Nanobody design against bacterial thioredoxin

The most distinctive residue of this site is a tryptophan, sitting in a loop just ahead of the CGPC motif that thioredoxin uses for disulfide exchange. The binder is a 125-residue nanobody.

Target sequence: MVEVITEQNFDKVVMGADLPVLVDFYATWCGPCKQMAPVIEELSEDLEGKALFGKVNVDENINLAQRYKIMQVPTFLFVKDGKVMSRETGGISKEELAEELGVWL

Starting nanobody: QVQLVESGGGSVQAGGSLRLSCAASGKTDLINVYGWFRQAPGKEREGVAALLSIDGSTYYADSVKGRFTVSLDNAKNTVYLQMNSLKPEDTALYYCAAAPFWSGLPLSPSQYDYWGQGTQVTVSA

The predicted pose of the binder on its target:
């Protein structure tokens, strides 16, 4: 399950999480973002109970995107214990996302 | 908020050259990509060229590659499109566009938030 994240809930849901969180910064006009959405959903099912998943629409959350210097979509932030541990930009494979997230599990 | 004003359009004969300018004003520090688009009568708006402001990377439609050059003067917040070896099929209304975000498709008009009014380019046979 991929939770909808906004400027209003980001600190509670992502930075305050007890599990590692993958945050997908996307836009509705972004072709690669649309291709990644089912990949992220599948990964969220595979890692249920081990990691949390959220998505942020950059056009609706411009200040949040700017806070984390998001310039290209999609961008994936890997957050653990209230800290951004790493990030990946652009479309990447399910295996690459899982490998990056696995570093932080 | 960003405003874009194009200039430099006009009429030329085939084989000629024109240089388009796009002056950006307002919150230009938020802009990370500039694009040039064109629309001929009865056709959809198509991407021509794009430039990433952070590193100067450029992108071109196949139909203009080798003939058109996009550039940015950061000090003037002005984007240029140098159009050489113009052909009648280059006739169109040319638009400047800008956005804070981009994807792997910088020539897609849907990603651009800010648009100029357009400047007409007419190329005679």
């Amino acid at each position: 399950m991929v939770e909808v994240i906004t400027e209003q809930n980001f600190d509670k849901v992502v930075m305050g999480a007890d599990l590692p969180v993958l945050v997908d910064f996307y836009a509705t006009w972004c072709g690669p973002c649309k291709q990644m959405a089912p990949v992220i959903e599948e990964l969220s099912e595979d890692l249920e109970g081990k990691a949390l998943f959220g998505k942020v629409n950059v056009d609706e959350n411009i200040n949040l995107a700017q806070r984390y210097k998001i310039m290209q979509v999609p961008t994936f932030l890997f957050v653990k214990d209230g800290k951004v541990m790493s990030r990946e930009t652009g479309g990447i494979s399910k295996e690459e996302l899982a490998e990056e997230l696995g570093v932080w599990l | 908020q960003v405003q874009l004003v194009e200039s430099g359009g006009g009429s030329v004969q085939a084989g000629g050259s024109l240089r388009l300018s796009c002056a950006a004003s307002g919150k230009t520090d938020l802009i990370n990509v500039y694009g040039w688009f064109r629309q001929a009568p009865g056709k959809e708006r198509e991407g021509v060229a794009a430039l990433l402001s952070i590193d100067g990377s450029t992108y071109y439609a196949d139909s203009v590659k080798g003939r058109f050059t996009v550039s940015l003067d950061n000090a003037k917040n002005t984007v240029y499109l140098q159009m050489n070896s113009l052909k009648p099929e280059d006739t169109a209304l040319y638009y400047c566009a800008a956005a804070p975000f981009w994807s792997g498709l910088p020539l897609s008009p849907s990603q651009y938030d800010y648009w100029g009014q357009g400047t007409q380019v007419t190329v005679s046979a």

All structures and binding effects below are computed, and however believable they look, none has been measured. Numbering is sequential along each chain, with no antibody scheme. Every replacement is in the nanobody, and each mutant is built on and compared with the template, meaning the best design so far.

1. W102F+L105D+Q111E changes three CDR3 residues, none with assignable contacts because the starting design has no reliable docking position. The mutant is computed to be unfavorable. With a smaller ring and two new acids it still finds no definite placement, so contacts cannot explain the result.

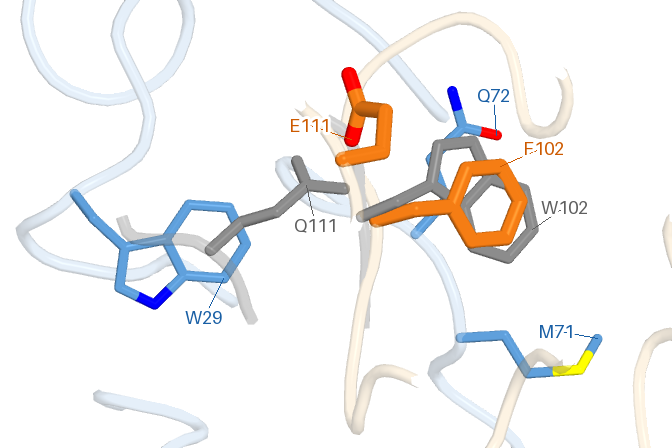
W102F and Q111E near target W29, M71 and Q72, with old side chains gray, new ones orange and target residues blue. Here and below, any dashes link polar atoms that lie close in one sampled model; some don't hold up in repeat predictions, and the text doesn't count them.

2. F101W+W102G enlarges one CDR3 aromatic and removes its neighbor, neither having known target partners at this stage. This is a poorer predicted binder than the starting template. Its placement is also uncertain, which leaves the cause open.

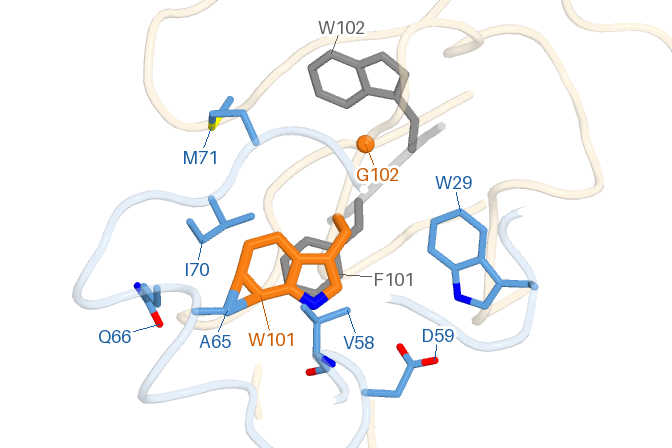
F101W and W102G with target W29, V58, I70 and M71.

3. L30R+N32L+S110F combines two CDR1 replacements with one in CDR3, again at positions without established contacts. The set is predicted to be harmful. No dependable complex emerges to show why, and the starting design remains the template.

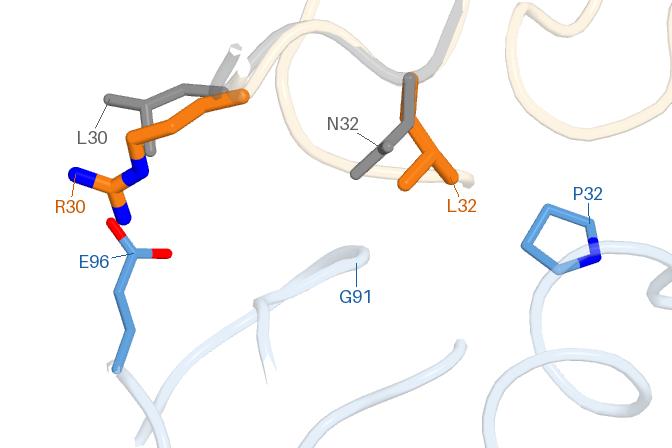
N32L and L30R with target P32, G91 and E96.

4. G104E puts an acidic side chain on a CDR3 glycine that has no defined target contact. The modelled interface improves greatly, and this becomes the template. The nanobody now docks convincingly: E104 lies against target P32, F101 sits among a group of largely nonpolar target residues, and W102 pairs backbones with target M71 and V73. Glycine is very flexible, so glutamate may help by restricting the loop's shape as well as by adding a contact.

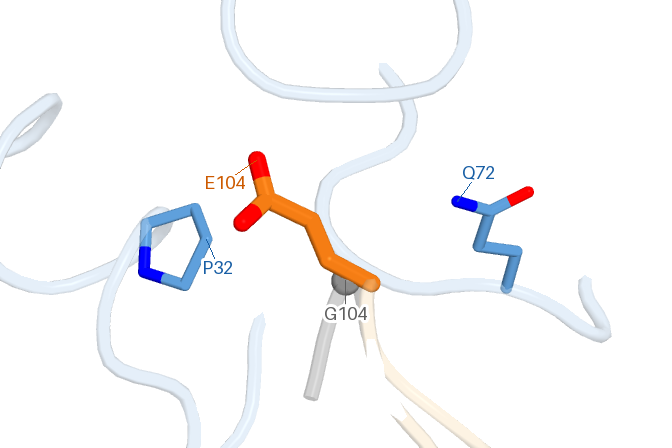
G104E with target P32 and Q72.

5. F101W+W102L+Q111V alters three contacting residues. F101 rests against target W29, V58, A65, I70 and M71; W102 has its backbone hydrogen bonds and lies along target M71 and Q72; Q111 touches target W29. The combination is expected to reduce affinity sharply. The docked arrangement is lost. An indole may be too large at 101, or leucine may cover too little at 102, but the effects cannot be separated.

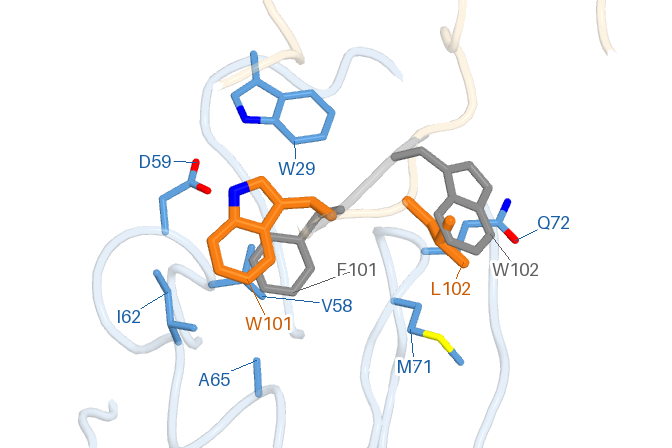
F101W and W102L with target W29, V58, M71 and Q72.

6. W102S+Q111Y replaces the ring lying over target M71 and Q72 and the glutamine beside target W29. The modelled interface deteriorates badly, leaving no trustworthy placement. Serine can make the same backbone hydrogen bonds in principle, so the large side chain may be needed to support them, although the tyrosine at 111 could also be responsible.

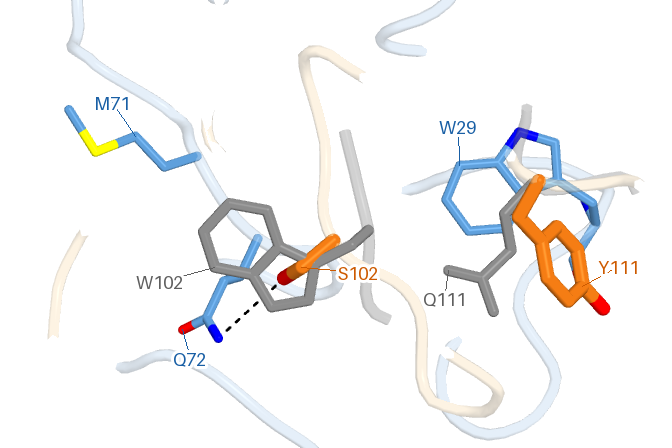
W102S and Q111Y with target W29, M71 and Q72.

7. S103V+S110Q changes a serine that hydrogen-bonds to the backbone of target V73 and another that only grazes target W29. The pair is computed to be strongly unfavorable. The model no longer settles on a complex. Valine has no hydroxyl and branches close to the main chain, which may crowd position 103, though S110Q is not tested alone.

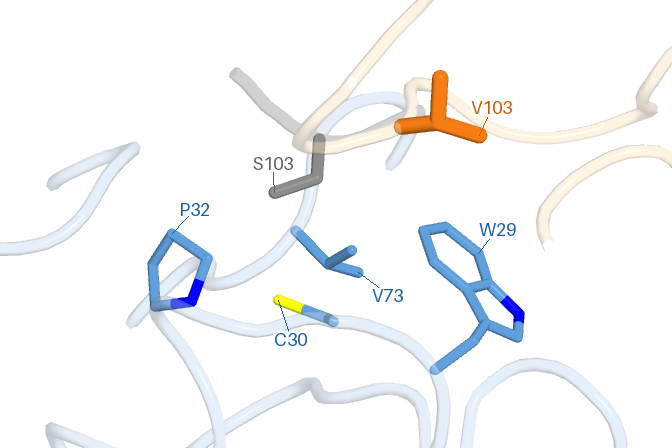
S103V with target W29, C30, P32 and V73.

8. F101Y adds just a hydroxyl to the ring surrounded by target W29, V58, A65, I70 and M71. The result is a far poorer predicted binder, with no well-defined docking. Here the effect belongs to one replacement. The likely reason is that this mostly hydrophobic pocket offers too little room, or no hydrogen-bond partner, for a polar tip.

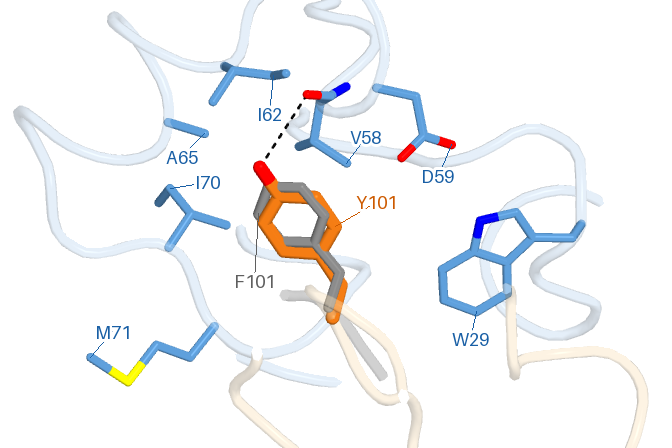
F101Y with target W29, V58, A65, I70 and M71.

9. L30Q+S103I replaces a CDR1 leucine that brushes target Q66 and the serine bonded to the target V73 backbone. Together they are predicted to be very harmful, and the placement becomes unreliable. Because L30 makes so little contact, the bulky, branched isoleucine is the more natural suspect, but that is an inference.

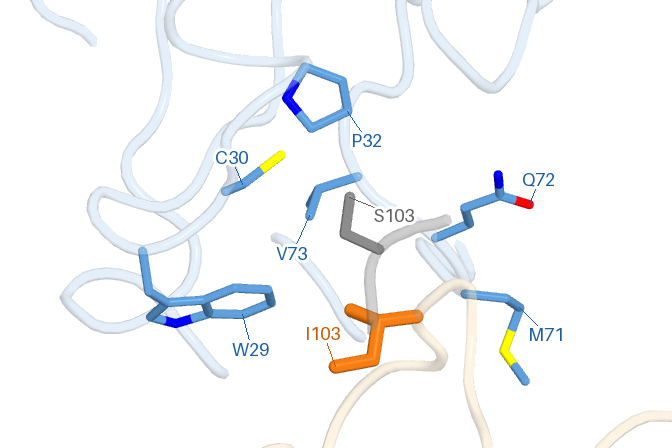
S103I with target W29, P32, Q72 and V73.

10. W102F+S103W+E104F rewrites three consecutive CDR3 residues, which touch the target's M71 to V73 stretch and P32. This mutant is expected to reduce affinity greatly. No credible complex remains. A row of three aromatics may not fit so close to the target backbone, and the glutamate that first gave a defined interface is gone too.

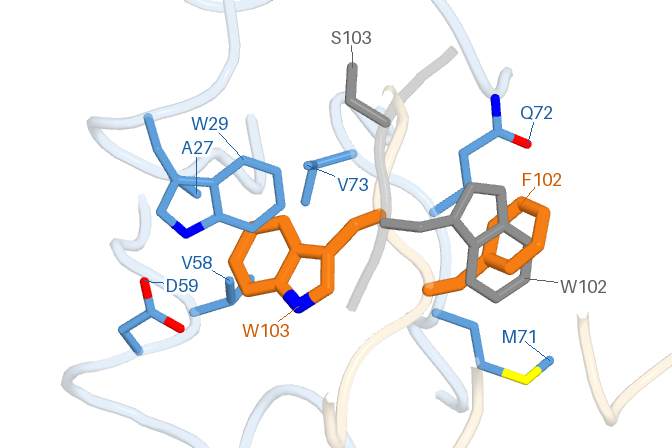
S103W and W102F with target W29, M71, Q72 and V73.

11. L30F+P100F+F101Y changes two residues with marginal contacts, to target Q66 and M71 respectively, plus the phenylalanine in the pocket. Again the modelled interface deteriorates severely, with no firm docking position. F101Y does that by itself, so all we learn about the two added rings is that they do not rescue it.

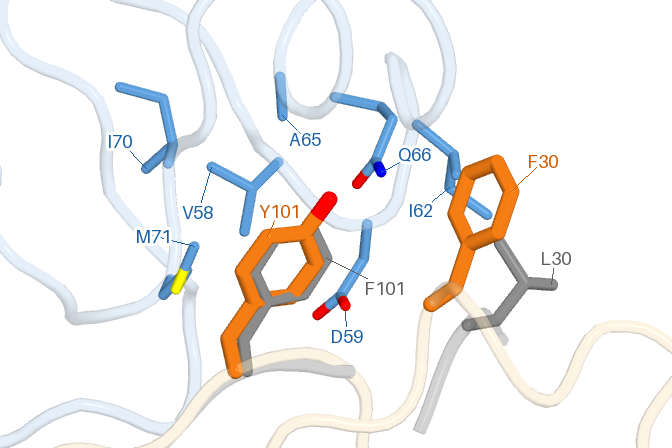
F101Y and L30F with target V58, A65, Q66 and M71.

12. I54Q+S103P replaces a CDR2 isoleucine resting on target M71 and the serine that reaches the target V73 backbone. The mutant is computed to be highly unfavorable and cannot be placed with confidence. Either change could be the cause: glutamine brings a polar group to the methionine, while proline removes both the hydroxyl and the backbone NH and constrains the loop.

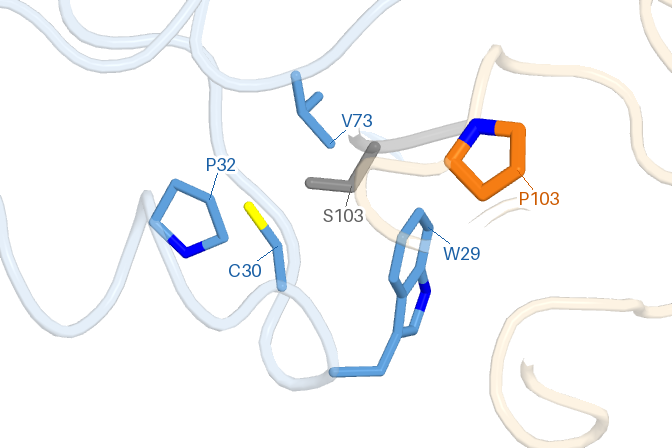
S103P with target W29, C30, P32 and V73.

13. S103R swaps the small hydrogen-bonding partner of target V73 for a long, positively charged side chain. On its own, this replacement is predicted to be severely harmful. The defined complex disappears even though arginine is a good hydrogen-bond donor. Every substitute tried at 103 is larger than serine, so limited space is a plausible common explanation.

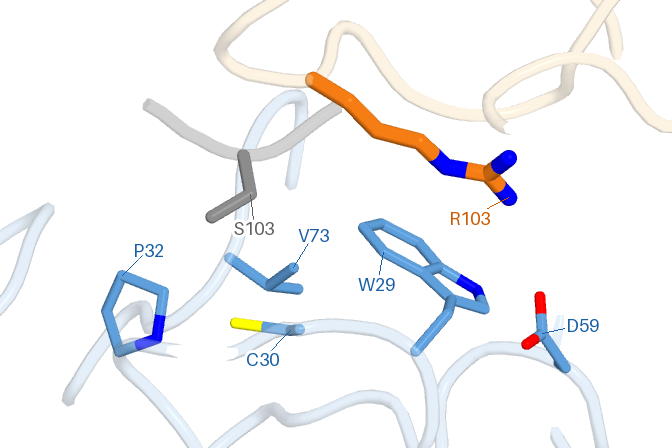
S103R with target W29, C30, P32, D59 and V73.

14. N32K+I54L+F101K changes one residue in each CDR, all three touching target M71, with F101 also filling the pocket. We get a much poorer predicted binder with no settled placement. Putting a lysine charge among nonpolar side chains is probably costly, though the other two replacements may contribute.

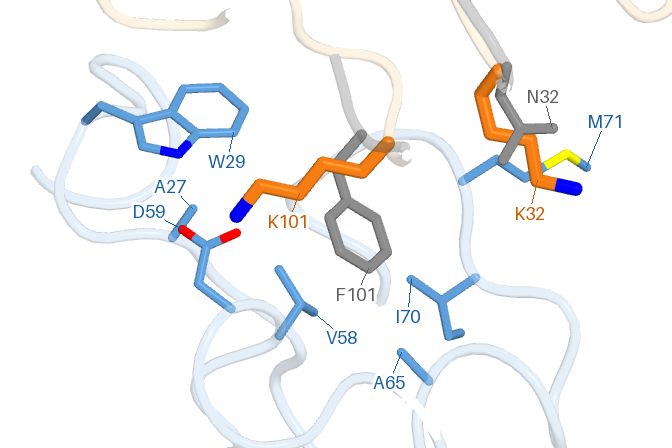
F101K and N32K with target W29, V58, I70 and M71.

15. W102Y+S110E replaces the tryptophan paired with the target M71 and V73 backbone and the serine at the edge of target W29. This is expected to enhance affinity, and it becomes the template. Y102 keeps both backbone hydrogen bonds and still covers target M71 and Q72, while E110 makes fuller contact with target W29. The S103 hydrogen bond to target V73 is lost, so that bond appears dispensable. Tyrosine seems to supply enough flat surface and glutamate a longer reach, but neither can be credited separately.

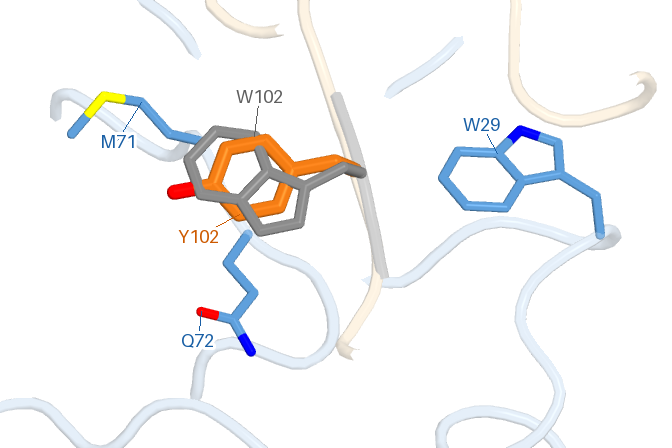
W102Y with target W29, M71 and Q72.

16. Y102E+E104L replaces the ring over target M71 and Q72 and the glutamate that, in this template, hydrogen-bonds to the backbone of target G91. The pair is computed to be very unfavorable, and the docking becomes uncertain. Leucine cannot make that side-chain hydrogen bond, and glutamate is a poor stand-in for an aromatic face, so both may matter.

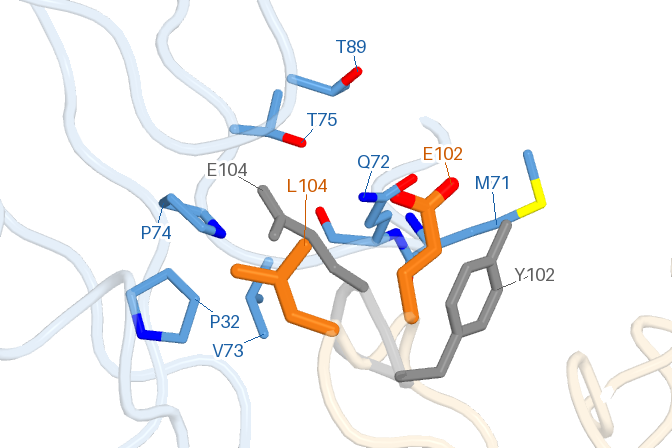
Y102E and E104L with target P32, M71, Q72 and V73.

17. T28V+S53K+P106L changes one residue in each CDR, none in consistent contact with the target. The set is predicted to be helpful and is carried forward. The new residues make no steady target contacts either, so the interface does not explain the gain. An indirect effect on loop shape is possible.

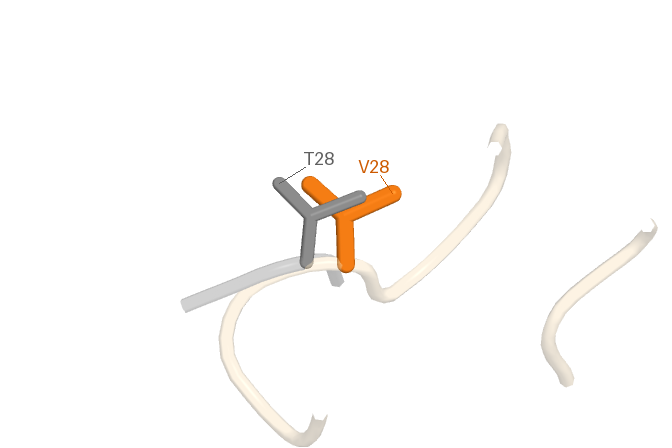
T28V, with no target residue near enough to be drawn.

The best design overall is mutant 17, which carries T28V+S53K+W102Y+G104E+P106L+S110E. It is a far better predicted binder than the start, although its modelled interface is only moderately certain.

Final nanobody: QVQLVESGGGSVQAGGSLRLSCAASGKVDLINVYGWFRQAPGKEREGVAALLKIDGSTYYADSVKGRFTVSLDNAKNTVYLQMNSLKPEDTALYYCAAAPFYSELLLSPEQYDYWGQGTQVTVSA

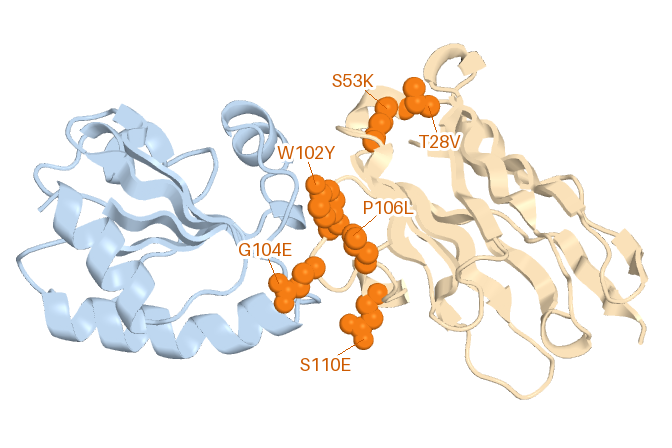
The final complex, with the target pale blue, the nanobody pale orange and side chains that differ from the start as orange spheres.

For this target, the predictions favor an interface carried by CDR3 positions 101 to 104. Position 101 wants phenylalanine, which in the final model sits among target W29, V58, I62, A65, I70 and M71. Position 102 favors tyrosine or tryptophan, covering target M71 and Q72 while its backbone pairs with target M71 and V73. Position 103 does best as a small serine, and 104 as glutamate against target P32, the only gain traced to a single replacement.

Around that core, nanobody N32 and I54 rest on target M71, and Q111 on target W29. E110 arrives with a predicted gain, but its W29 contact is not evident in the final model. Nanobody D113 lies near target D59, a possible charge repulsion that no mutant tests.

The predictions argue against a polar or charged tip at 101 and against bulk at 103, most clearly through F101Y and S103R. They also disfavor a nonaromatic residue at 102 and a hydrophobic one at 104, though that evidence comes only from combined replacements.